Mutating a nanobody against a Clostridiaceae DUF4177 protein

The target is a DUF4177 domain-containing protein from Clostridiaceae, possibly just one domain of it: MENQQWEYCYLDVSCSNDNNWMCKITYFSPTGIILRELPTLKKSRSENTNPYYKIIGILGMHGWEAISINTSSSRNSTASGYFKRLVFQGRKIDDLQVML

The starting nanobody, numbered sequentially like the target, is: EVQLQASGGGFVQPGGSLRLSCAASGYSGIFLAVGWFRQAPGKEREFVSAISTGGGGNTYYADSVKGRFTISRDNSKNTVYLQMNSLRAEDTATYYCAPLLFLDVDADEIPDKYWGQGTQVTVSS

Co-folded model of the target and the binder:
Amino acid sequence: MENQQWEYCYLDVSCSNDNNWMCKITYFSPTGIILRELPTLKKSRSENTNPYYKIIGILGMHGWEAISINTSSSRNSTASGYFKRLVFQGRKIDDLQVML
Amino acid sequence: EVQLQASGGGFVQPGGSLRLSCAASGYSGIFLAVGWFRQAPGKEREFVSAISTGGGGNTYYADSVKGRFTISRDNSKNTVYLQMNSLRAEDTATYYCAPLLFLDVDADEIPDKYWGQGTQVTVSS
């Protein structure tokens, strides 16, 4: 039986009411949905404060391939995207410290 | 829970040693590193040391603590330690640990919700 397996996640980056970036990863597994928050940055007055693209880079370094990226969020909104990666033999899918 | 739990502070004489602990048990997020920061009264929080969770556990130190402080991680206990040797009066501060995804983060860029109570270190004769 072919054993090439994929795992999937959704990255959501938004700005909270207290001007902090909220970055969440949702993992989709056969046993359920796992939501995790990423430690992020305060929203700065400078132009380049949205951490979305930096997080995409980190996900790529850990083998995640973008399926879709939505950056059309306007003035008060953010960015989101679906990602996939191959699950190599022996890797635990649900190990929280290893998800990245 | 978005905060890491710092502990191990206390009173010590100059030249003494303390080991601080940063426990990640109960933390509900993902991080690539743990950073230690400190704040003396009337001063801004400043970076002390960081350790990455991946690779060989790369370590980083502020110049003011290099050679005196050692950061380490015990994965079996999900805990990061800061061994502080050759302590000086200017090391007196509240020490905080925080989860990091970005290793180049200044203290003033970390959202307030990630700061816990910290642990007091007092170096005095």
């Amino acid at each position: 039986m072919e054993n090439q397996q994929w795992e999937y996640c959704y990255l959501d980056v938004s700005c909270s009411n207290d001007n902090n970036w909220m970055c969440k990863i949702t993992y989709f597994s056969p046993t359920g949905i796992i939501l995790r928050e990423l430690p992020t940055l305060k929203k700065s007055r400078s132009e380049n404060t949205n951490p979305y693209y930096k997080i995409i880079g980190i996900l790529g370094m850990h083998g995640w391939e973008a399926i879709s990226i939505n950056t059309s969020s306007s003035r008060n909104s953010t960015a989101s995207g679906y990602f996939k990666r191959l699950v190599f033999q022996g890797r635990k899918i649900d190990d929280l410290q290893v998800m990245l | 829970e978005v905060q890491l739990q710092a502990s191990g502070g206390g009173f010590v004489q100059p030249g003494g040693s303390l080991r601080l602990s940063c426990a990640a048990s109960g933390y509900s997020g993902i991080f690539l590193a743990v950073g230690w920061f400190r704040q003396a009264p009337g001063k801004e929080r400043e970076f002390v040391s960081a350790i990455s969770t991946g690779g060989g556990g790369n370590t980083y130190y502020a110049d003011s603590v290099k050679g005196r402080f050692t950061i380490s991680r015990d994965n079996s206990k999900n805990t990061v330690y800061l061994q502080m040797n050759s302590l000086r009066a200017e090391d007196t501060a509240t020490y905080y640990c925080a989860p990091l995804l970005f290793l180049d983060v200044d203290a003033d860029e970390i959202p307030d919700k990630y700061w816990g109570q910290g642990t007091q270190v007092t170096v005095s004769s």

Every structure and outcome here is computed, so each gain or loss reflects a prediction about the interface and not a laboratory measurement.

What happens if the binder takes Y to Q at position 27, F to Y at position 102 and Y to F at position 114? In CDR1, Y27 grazes target E37 and P39. In CDR3, F102 rests against target L41, P51, K54, I55 and I58, while Y114 lies on P39 and hydrogen bonds to E37 and the L38 backbone.

Result: A large predicted loss, with no reliable pose. Adding a hydroxyl beside a greasy patch and removing one that makes hydrogen bonds could both hurt. The starting design remains the parent sequence, on which the next trial builds.

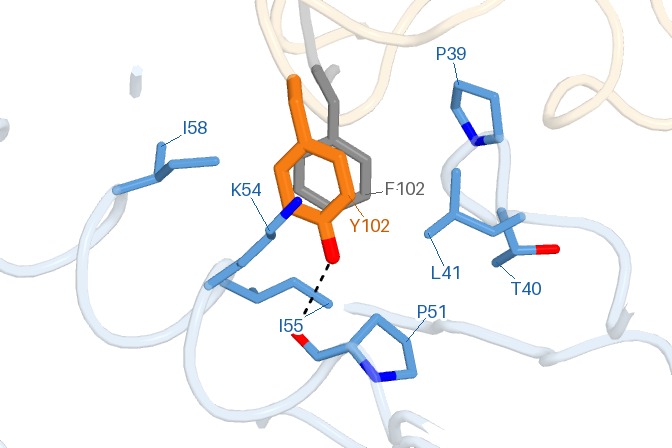
F to Y at position 102 near target L41, K54 and I55, with the old side chain gray, the new one orange and target residues blue. Throughout, dashed lines are the polar contacts of just the one model drawn; a bond that most other predictions lack is treated as absent in the text.

How does CDR3 respond to L to P at position 101 and E to L at position 109? Binder L101 contacts target L38, P39, I55 and I58, and E109 shares a backbone hydrogen bond with target K42.

Result: The pair brings a large predicted gain and enters the parent sequence. P101 sits against target P39, L41 and Y52, and L109 keeps the backbone bond. Binder F102 trades target I58 for Y52, while binder D112 loses its salt bridge to K42. Proline may stiffen the loop in a useful shape, though this trial cannot divide the credit.

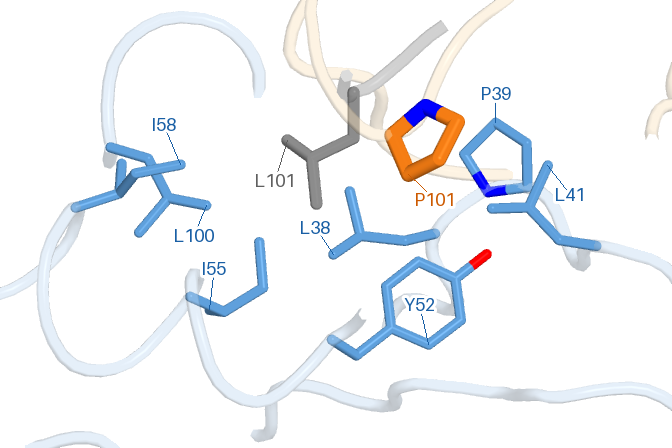
L to P at position 101, with target P39, L41 and Y52.

What about F to K at position 31 with P to V at position 101? F31, in CDR1, leans on target P39, and binder P101 meets target P39, L41 and Y52.

Result: The predicted loss is large, and the binder cannot be placed with confidence. Lysine puts a charge where an aromatic ring met a nonpolar surface, and valine releases proline's backbone constraint. Either could be responsible.

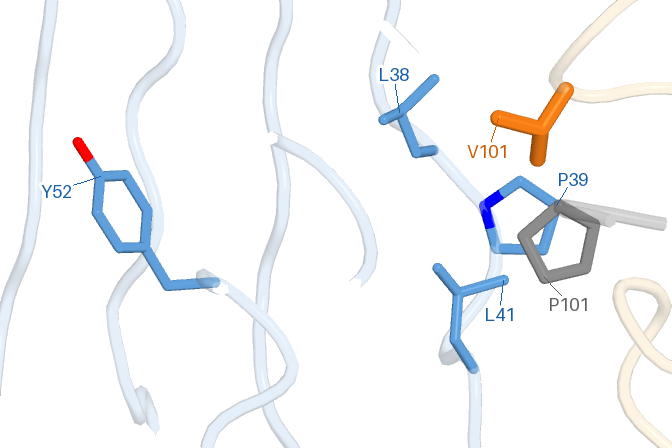
P to V at position 101, beside target P39, L41 and Y52.

What comes of P to F at position 99 and F to Y at position 102? In CDR3, P99 rests on target P39, and F102 now touches target L41, Y52 and K54.

Result: This gives a large predicted loss, and the pose shifts. F99 only skims target P39 and L100, Y102 meets L41, P51 and K54, and binder Y114 loses a hydrogen bond to the target T40 backbone. A bulky ring may fit poorly in proline's place, although the mutations are not separated here.

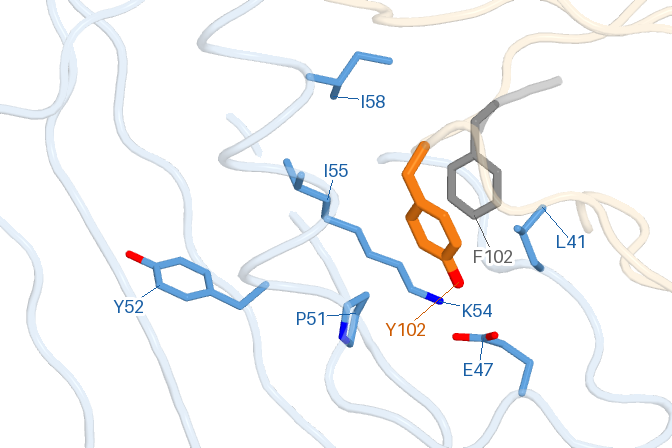
F to Y at position 102, among target L41, P51, Y52 and K54.

How does the binder fare with L to F at position 32, P to G at position 101 and Y to F at position 114? L32, in CDR1, touches target L38 and L100, and P101 touches P39, L41 and Y52. Binder Y114 now lies along target P39 and T40, hydrogen bonding to the latter's side chain and backbone.

Result: A large predicted loss leaves no dependable pose. Crowding at 32, a floppier loop at 101 and the missing hydroxyl at 114 are all plausible causes.

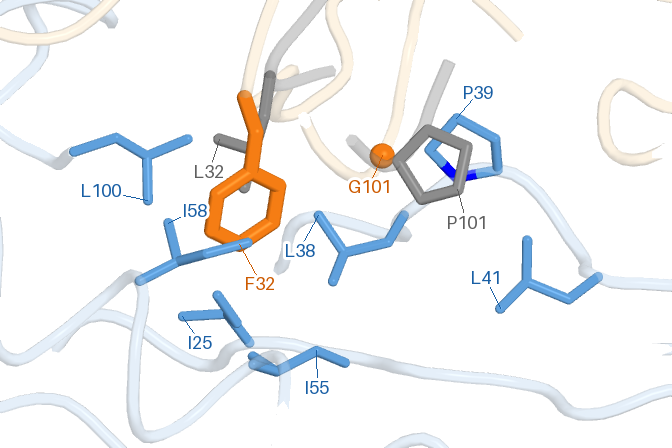
L to F at position 32 and P to G at position 101, with target L38, P39, L41 and L100.

What is the effect of Y to T at position 27, L to V at position 100 and I to Q at position 110? Binder Y27 and L100 brush target P39, and binder I110 brushes target K42.

Result: The model predicts a large loss and finds no convincing placement. Such light contacts do not explain it, though these side chains might support the shapes of CDR1 and CDR3.

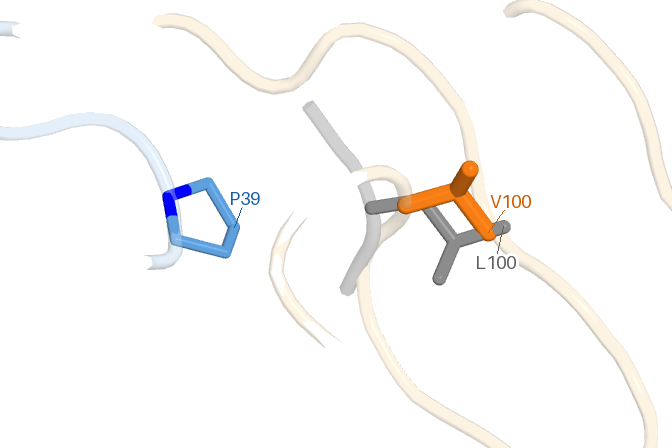
L to V at position 100 near target P39, with the variant laid onto the parent's pose.

What follows from G to S at position 29, G to D at position 54 and L to M at position 109? G29, in CDR1, lightly touches target R36, E37 and Q97. G54, in CDR2, has no consistent partner, and L109 bonds through its backbone to target K42.

Result: The three produce a large predicted loss. M109 keeps the bond and adds packing against target L41 and P51, while S29 grazes R36 and L96, and D54 grazes H62 and Q97. The contacts offer no clear cause; perhaps one of the loops needs glycine's backbone freedom.

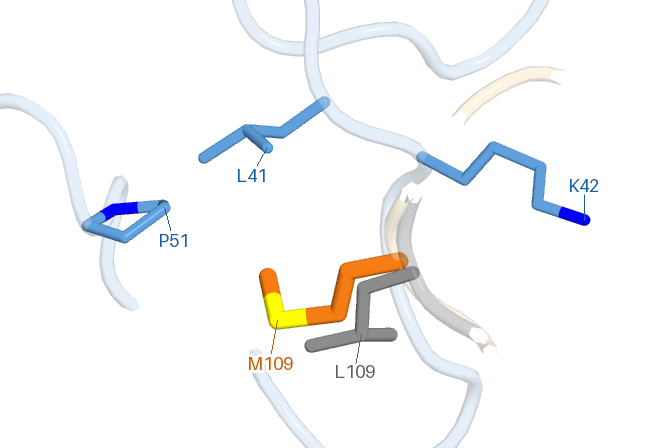
L to M at position 109, with target L41, K42 and P51.

What if the mutations are I to L at position 30, P to K at position 99 and F to L at position 102? I30, in CDR1, nestles among target R36, L38, L96 and Q97 and pairs its backbone with E37. Binder P99 meets target P39, and F102 meets L41, Y52 and K54.

Result: There is a large predicted loss and no trustworthy pose. A charge beside target P39 may be costly, as may reshaping two hydrophobic contacts.

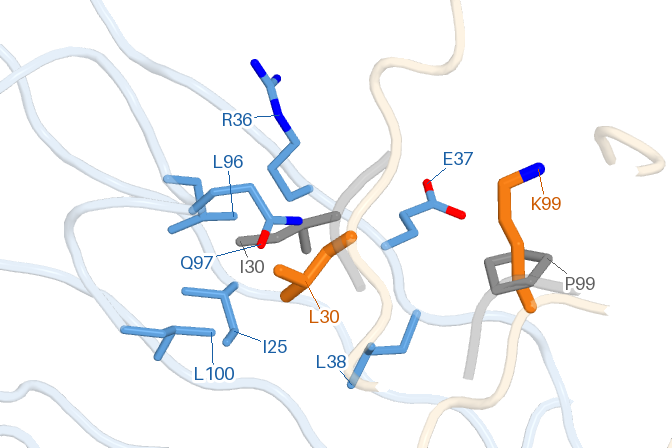
I to L at position 30 and P to K at position 99, with target R36, E37, L38 and Q97.

Where do G to D at position 29, P to V at position 101 and D to Y at position 108 lead? Binder G29 skims target R36, E37 and Q97, P101 sits on P39, L41 and Y52, and D108 just reaches K42.

Result: They lead to a large predicted loss, with the pose unresolved. Valine at 101 has now appeared in two such losses, which casts suspicion on it without clearing its companions.

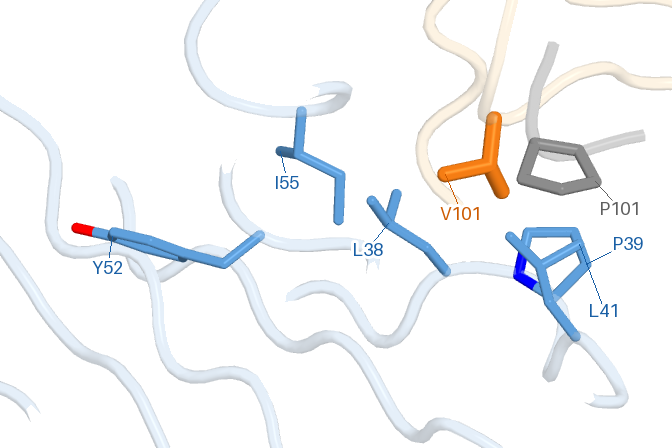
P to V at position 101, near target P39, L41, Y52 and I55.

How do S to T at position 28 and L to E at position 109 compare with the parent sequence? S28, in CDR1, makes glancing contact with target R36, and L109 has its backbone bond to target K42.

Result: The prediction is essentially unchanged, and the parent sequence stays. Both contacts persist, as suits a bond that needs no particular side chain. Since glutamate returns at no evident cost, proline at 101 probably drove the earlier gain.

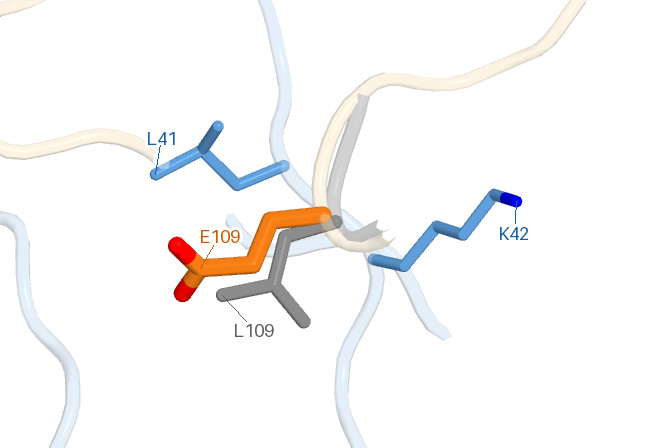
L to E at position 109, beside target L41 and K42.

What do L to I at position 100, P to I at position 101 and D to G at position 108 do to CDR3? Binder L100 grazes target P39, P101 contacts P39, L41 and Y52, and D108 grazes K42.

Result: A large loss is predicted, with no settled pose. Isoleucine is nonpolar, like leucine and valine before it, so the advantage at 101 seems to lie in proline's geometry. The other mutations may also contribute.

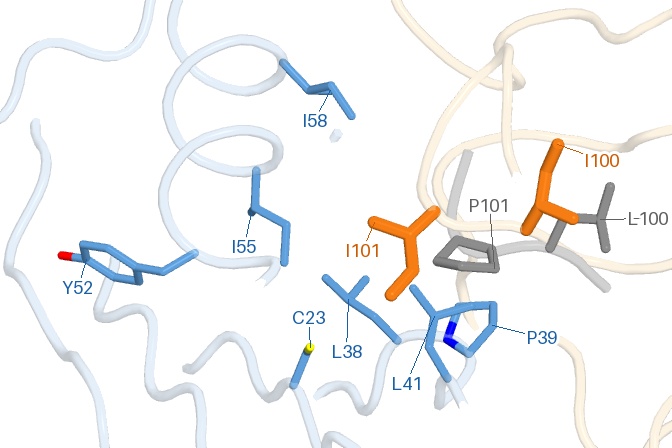
P to I at position 101 and L to I at position 100, with target L38, P39, L41 and Y52.

What happens with P to I at position 99, D to N at position 104 and Y to F at position 114? Binder P99 rests on target P39, D104 forms a salt bridge with target K54, and Y114 touches P39 and hydrogen bonds to T40.

Result: The outcome is a large predicted loss, without a credible pose. Asparagine lacks the charge for a salt bridge, phenylalanine lacks the hydroxyl, and isoleucine frees the backbone. Any of these could matter.

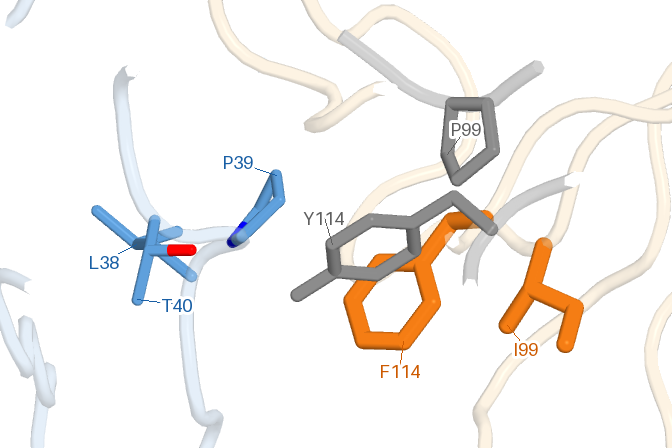
Y to F at position 114 and P to I at position 99, with target L38, P39 and T40.

How about N to I at position 58, L to P at position 103 and I to L at position 110? Neither N58 in CDR2 nor L103 in CDR3 contacts the target consistently, and binder I110 only brushes target K42.

Result: This is a predicted gain, and all three join the parent sequence. Binder I58 reaches target M61, P103 settles on target I58, and L110 skims target P39 through K42. Backbone hydrogen bonds appear from binder F31 to target Q97 and from binder G54 to target H62, while some CDR3 packing on Y52 and L41 disappears. Broader hydrophobic coverage may explain the gain, but no mutation is isolated.

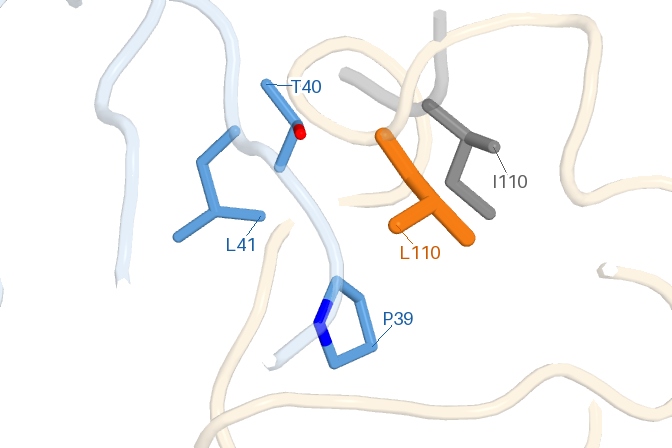
I to L at position 110, beside target P39, T40 and L41.

What comes of I to A at position 30 with F to Y at position 102? Binder I30 contacts target R36, L38, L96, Q97 and L100 and pairs with the E37 backbone. F102 lies against target L41, P51, K54 and I55.

Result: Little predicted change, so the parent sequence stands. A30 retains only R36 and the backbone bond, Y102 gives up I55, and binder F31 loses its bond to target Q97. At position 30, backbone pairing may count for more than side chain bulk.

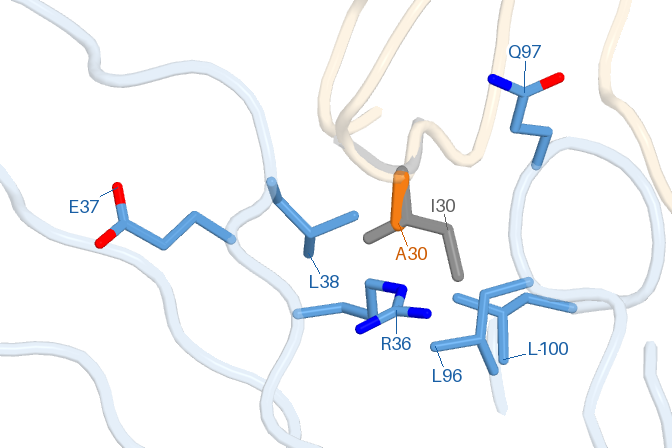
I to A at position 30, with target R36, E37, L38 and Q97.

And what of S to T at position 28 with F to Y at position 102? Binder S28 now has no regular contact, while F102 touches target L41, P51, K54 and I55.

Result: The prediction stays about level, and neither mutation is kept. T28 grazes target R36, Y102 holds L41 and K54, and CDR1 loses contacts with target L96 and Q97. Tyrosine looks tolerable at 102, suggesting that its companions caused the earlier losses, although those trials had different parents.

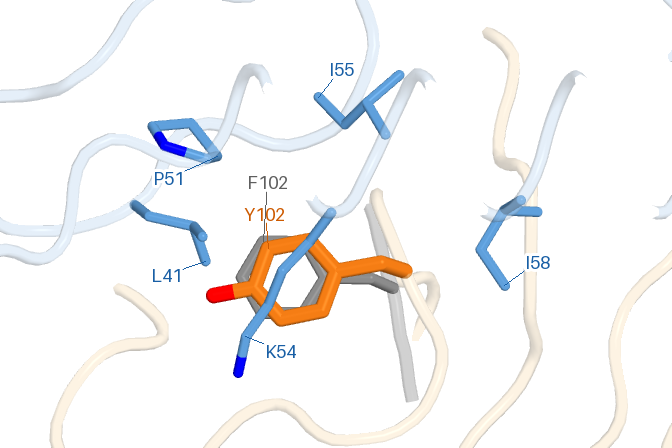
F to Y at position 102, near target L41, P51, K54 and I55.

How does the design respond to F to P at position 31 and L to I at position 110? Binder F31 contacts target P39 and Q97, with a backbone hydrogen bond to the latter. L110 lightly touches target P39 through K42.

Result: It takes a large predicted loss. P31 keeps only P39, and I110 only brushes K42. Binder I30 loses target L38 and its E37 backbone bond, and P101 leaves P39. Proline, which lacks an amide hydrogen and restricts the backbone, probably disturbs CDR1 pairing, though the reversal at 110 may contribute.

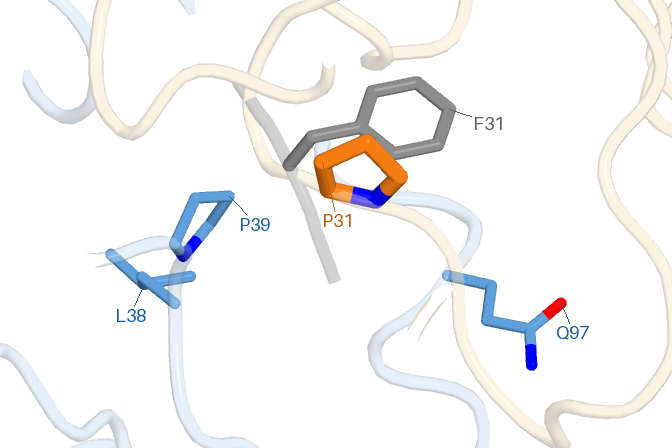
F to P at position 31, with target L38, P39 and Q97.

What results from S to T at position 28, I to A at position 30 and F to P at position 31? Binder S28 has no stable partner. I30 pairs with target E37 amid R36, L38, L96, Q97 and L100, and F31 engages P39 and Q97.

Result: The predicted loss is large, and the binder moves. A30 meets target Q97 and no longer pairs with E37, while P31 makes a backbone bond to R36. CDR3 gains contacts, but binder L32 leaves target L38 and I58, and G54 loses H62. The mutations at 28 and 30 were each tolerated earlier, making proline the likeliest cause.

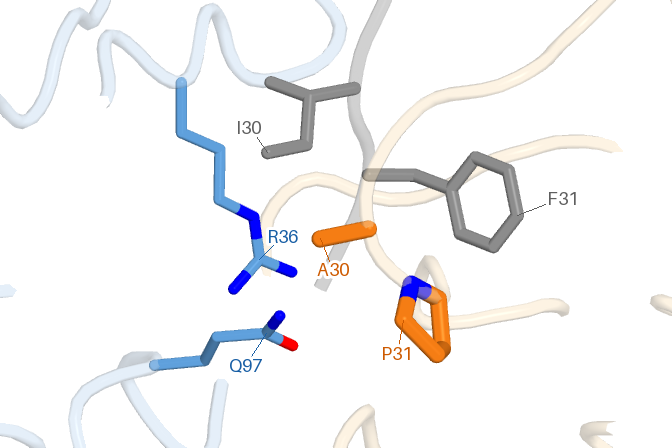
I to A at position 30 and F to P at position 31 near target R36 and Q97, with the old binder laid onto the new pose.

The best design overall carries L to P at positions 101 and 103, E to L at position 109, N to I at position 58 and I to L at position 110. It shows a large predicted gain over the start, with an interface modelled at moderate confidence.

Its sequence is: EVQLQASGGGFVQPGGSLRLSCAASGYSGIFLAVGWFRQAPGKEREFVSAISTGGGGITYYADSVKGRFTISRDNSKNTVYLQMNSLRAEDTATYYCAPLPFPDVDADLLPDKYWGQGTQVTVSS

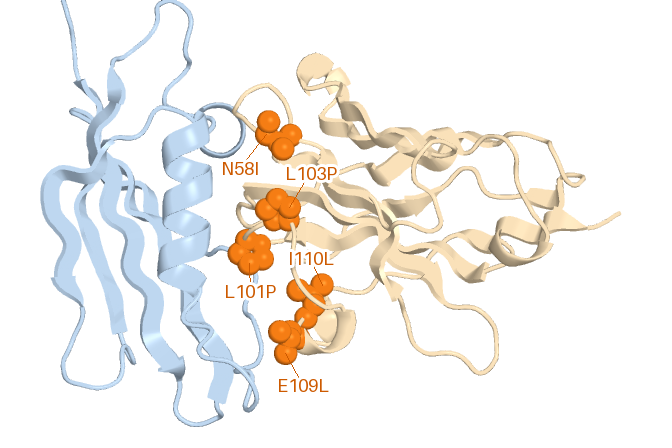
The final complex, with the target pale blue, the binder pale orange and side chains that differ from the start as orange spheres.

The predictions favor a binder that follows target R36 through K42 and covers the neighboring hydrophobic helix surface. Proline at binder position 101, against target L38, P39, L41 and I55, has the strongest support. Position 102 accepts either phenylalanine or tyrosine. Binder I58, P103 and L110 are favored as a group, with nonpolar contacts reaching target M61 and I58.

Binder positions 30 and 109 pair their backbones with target E37 and K42 and allow some variety: isoleucine or alanine at 30, leucine or glutamate at 109. The predictions also favor keeping nonpolar F31, L32 and P99, acidic D104 opposite target K54, the Y114 hydroxyl near target T40, and glycines at 29 and 54, though this evidence comes from combined mutations. Above all, they argue against replacing the prolines at binder positions 99 and 101 or introducing one at 31.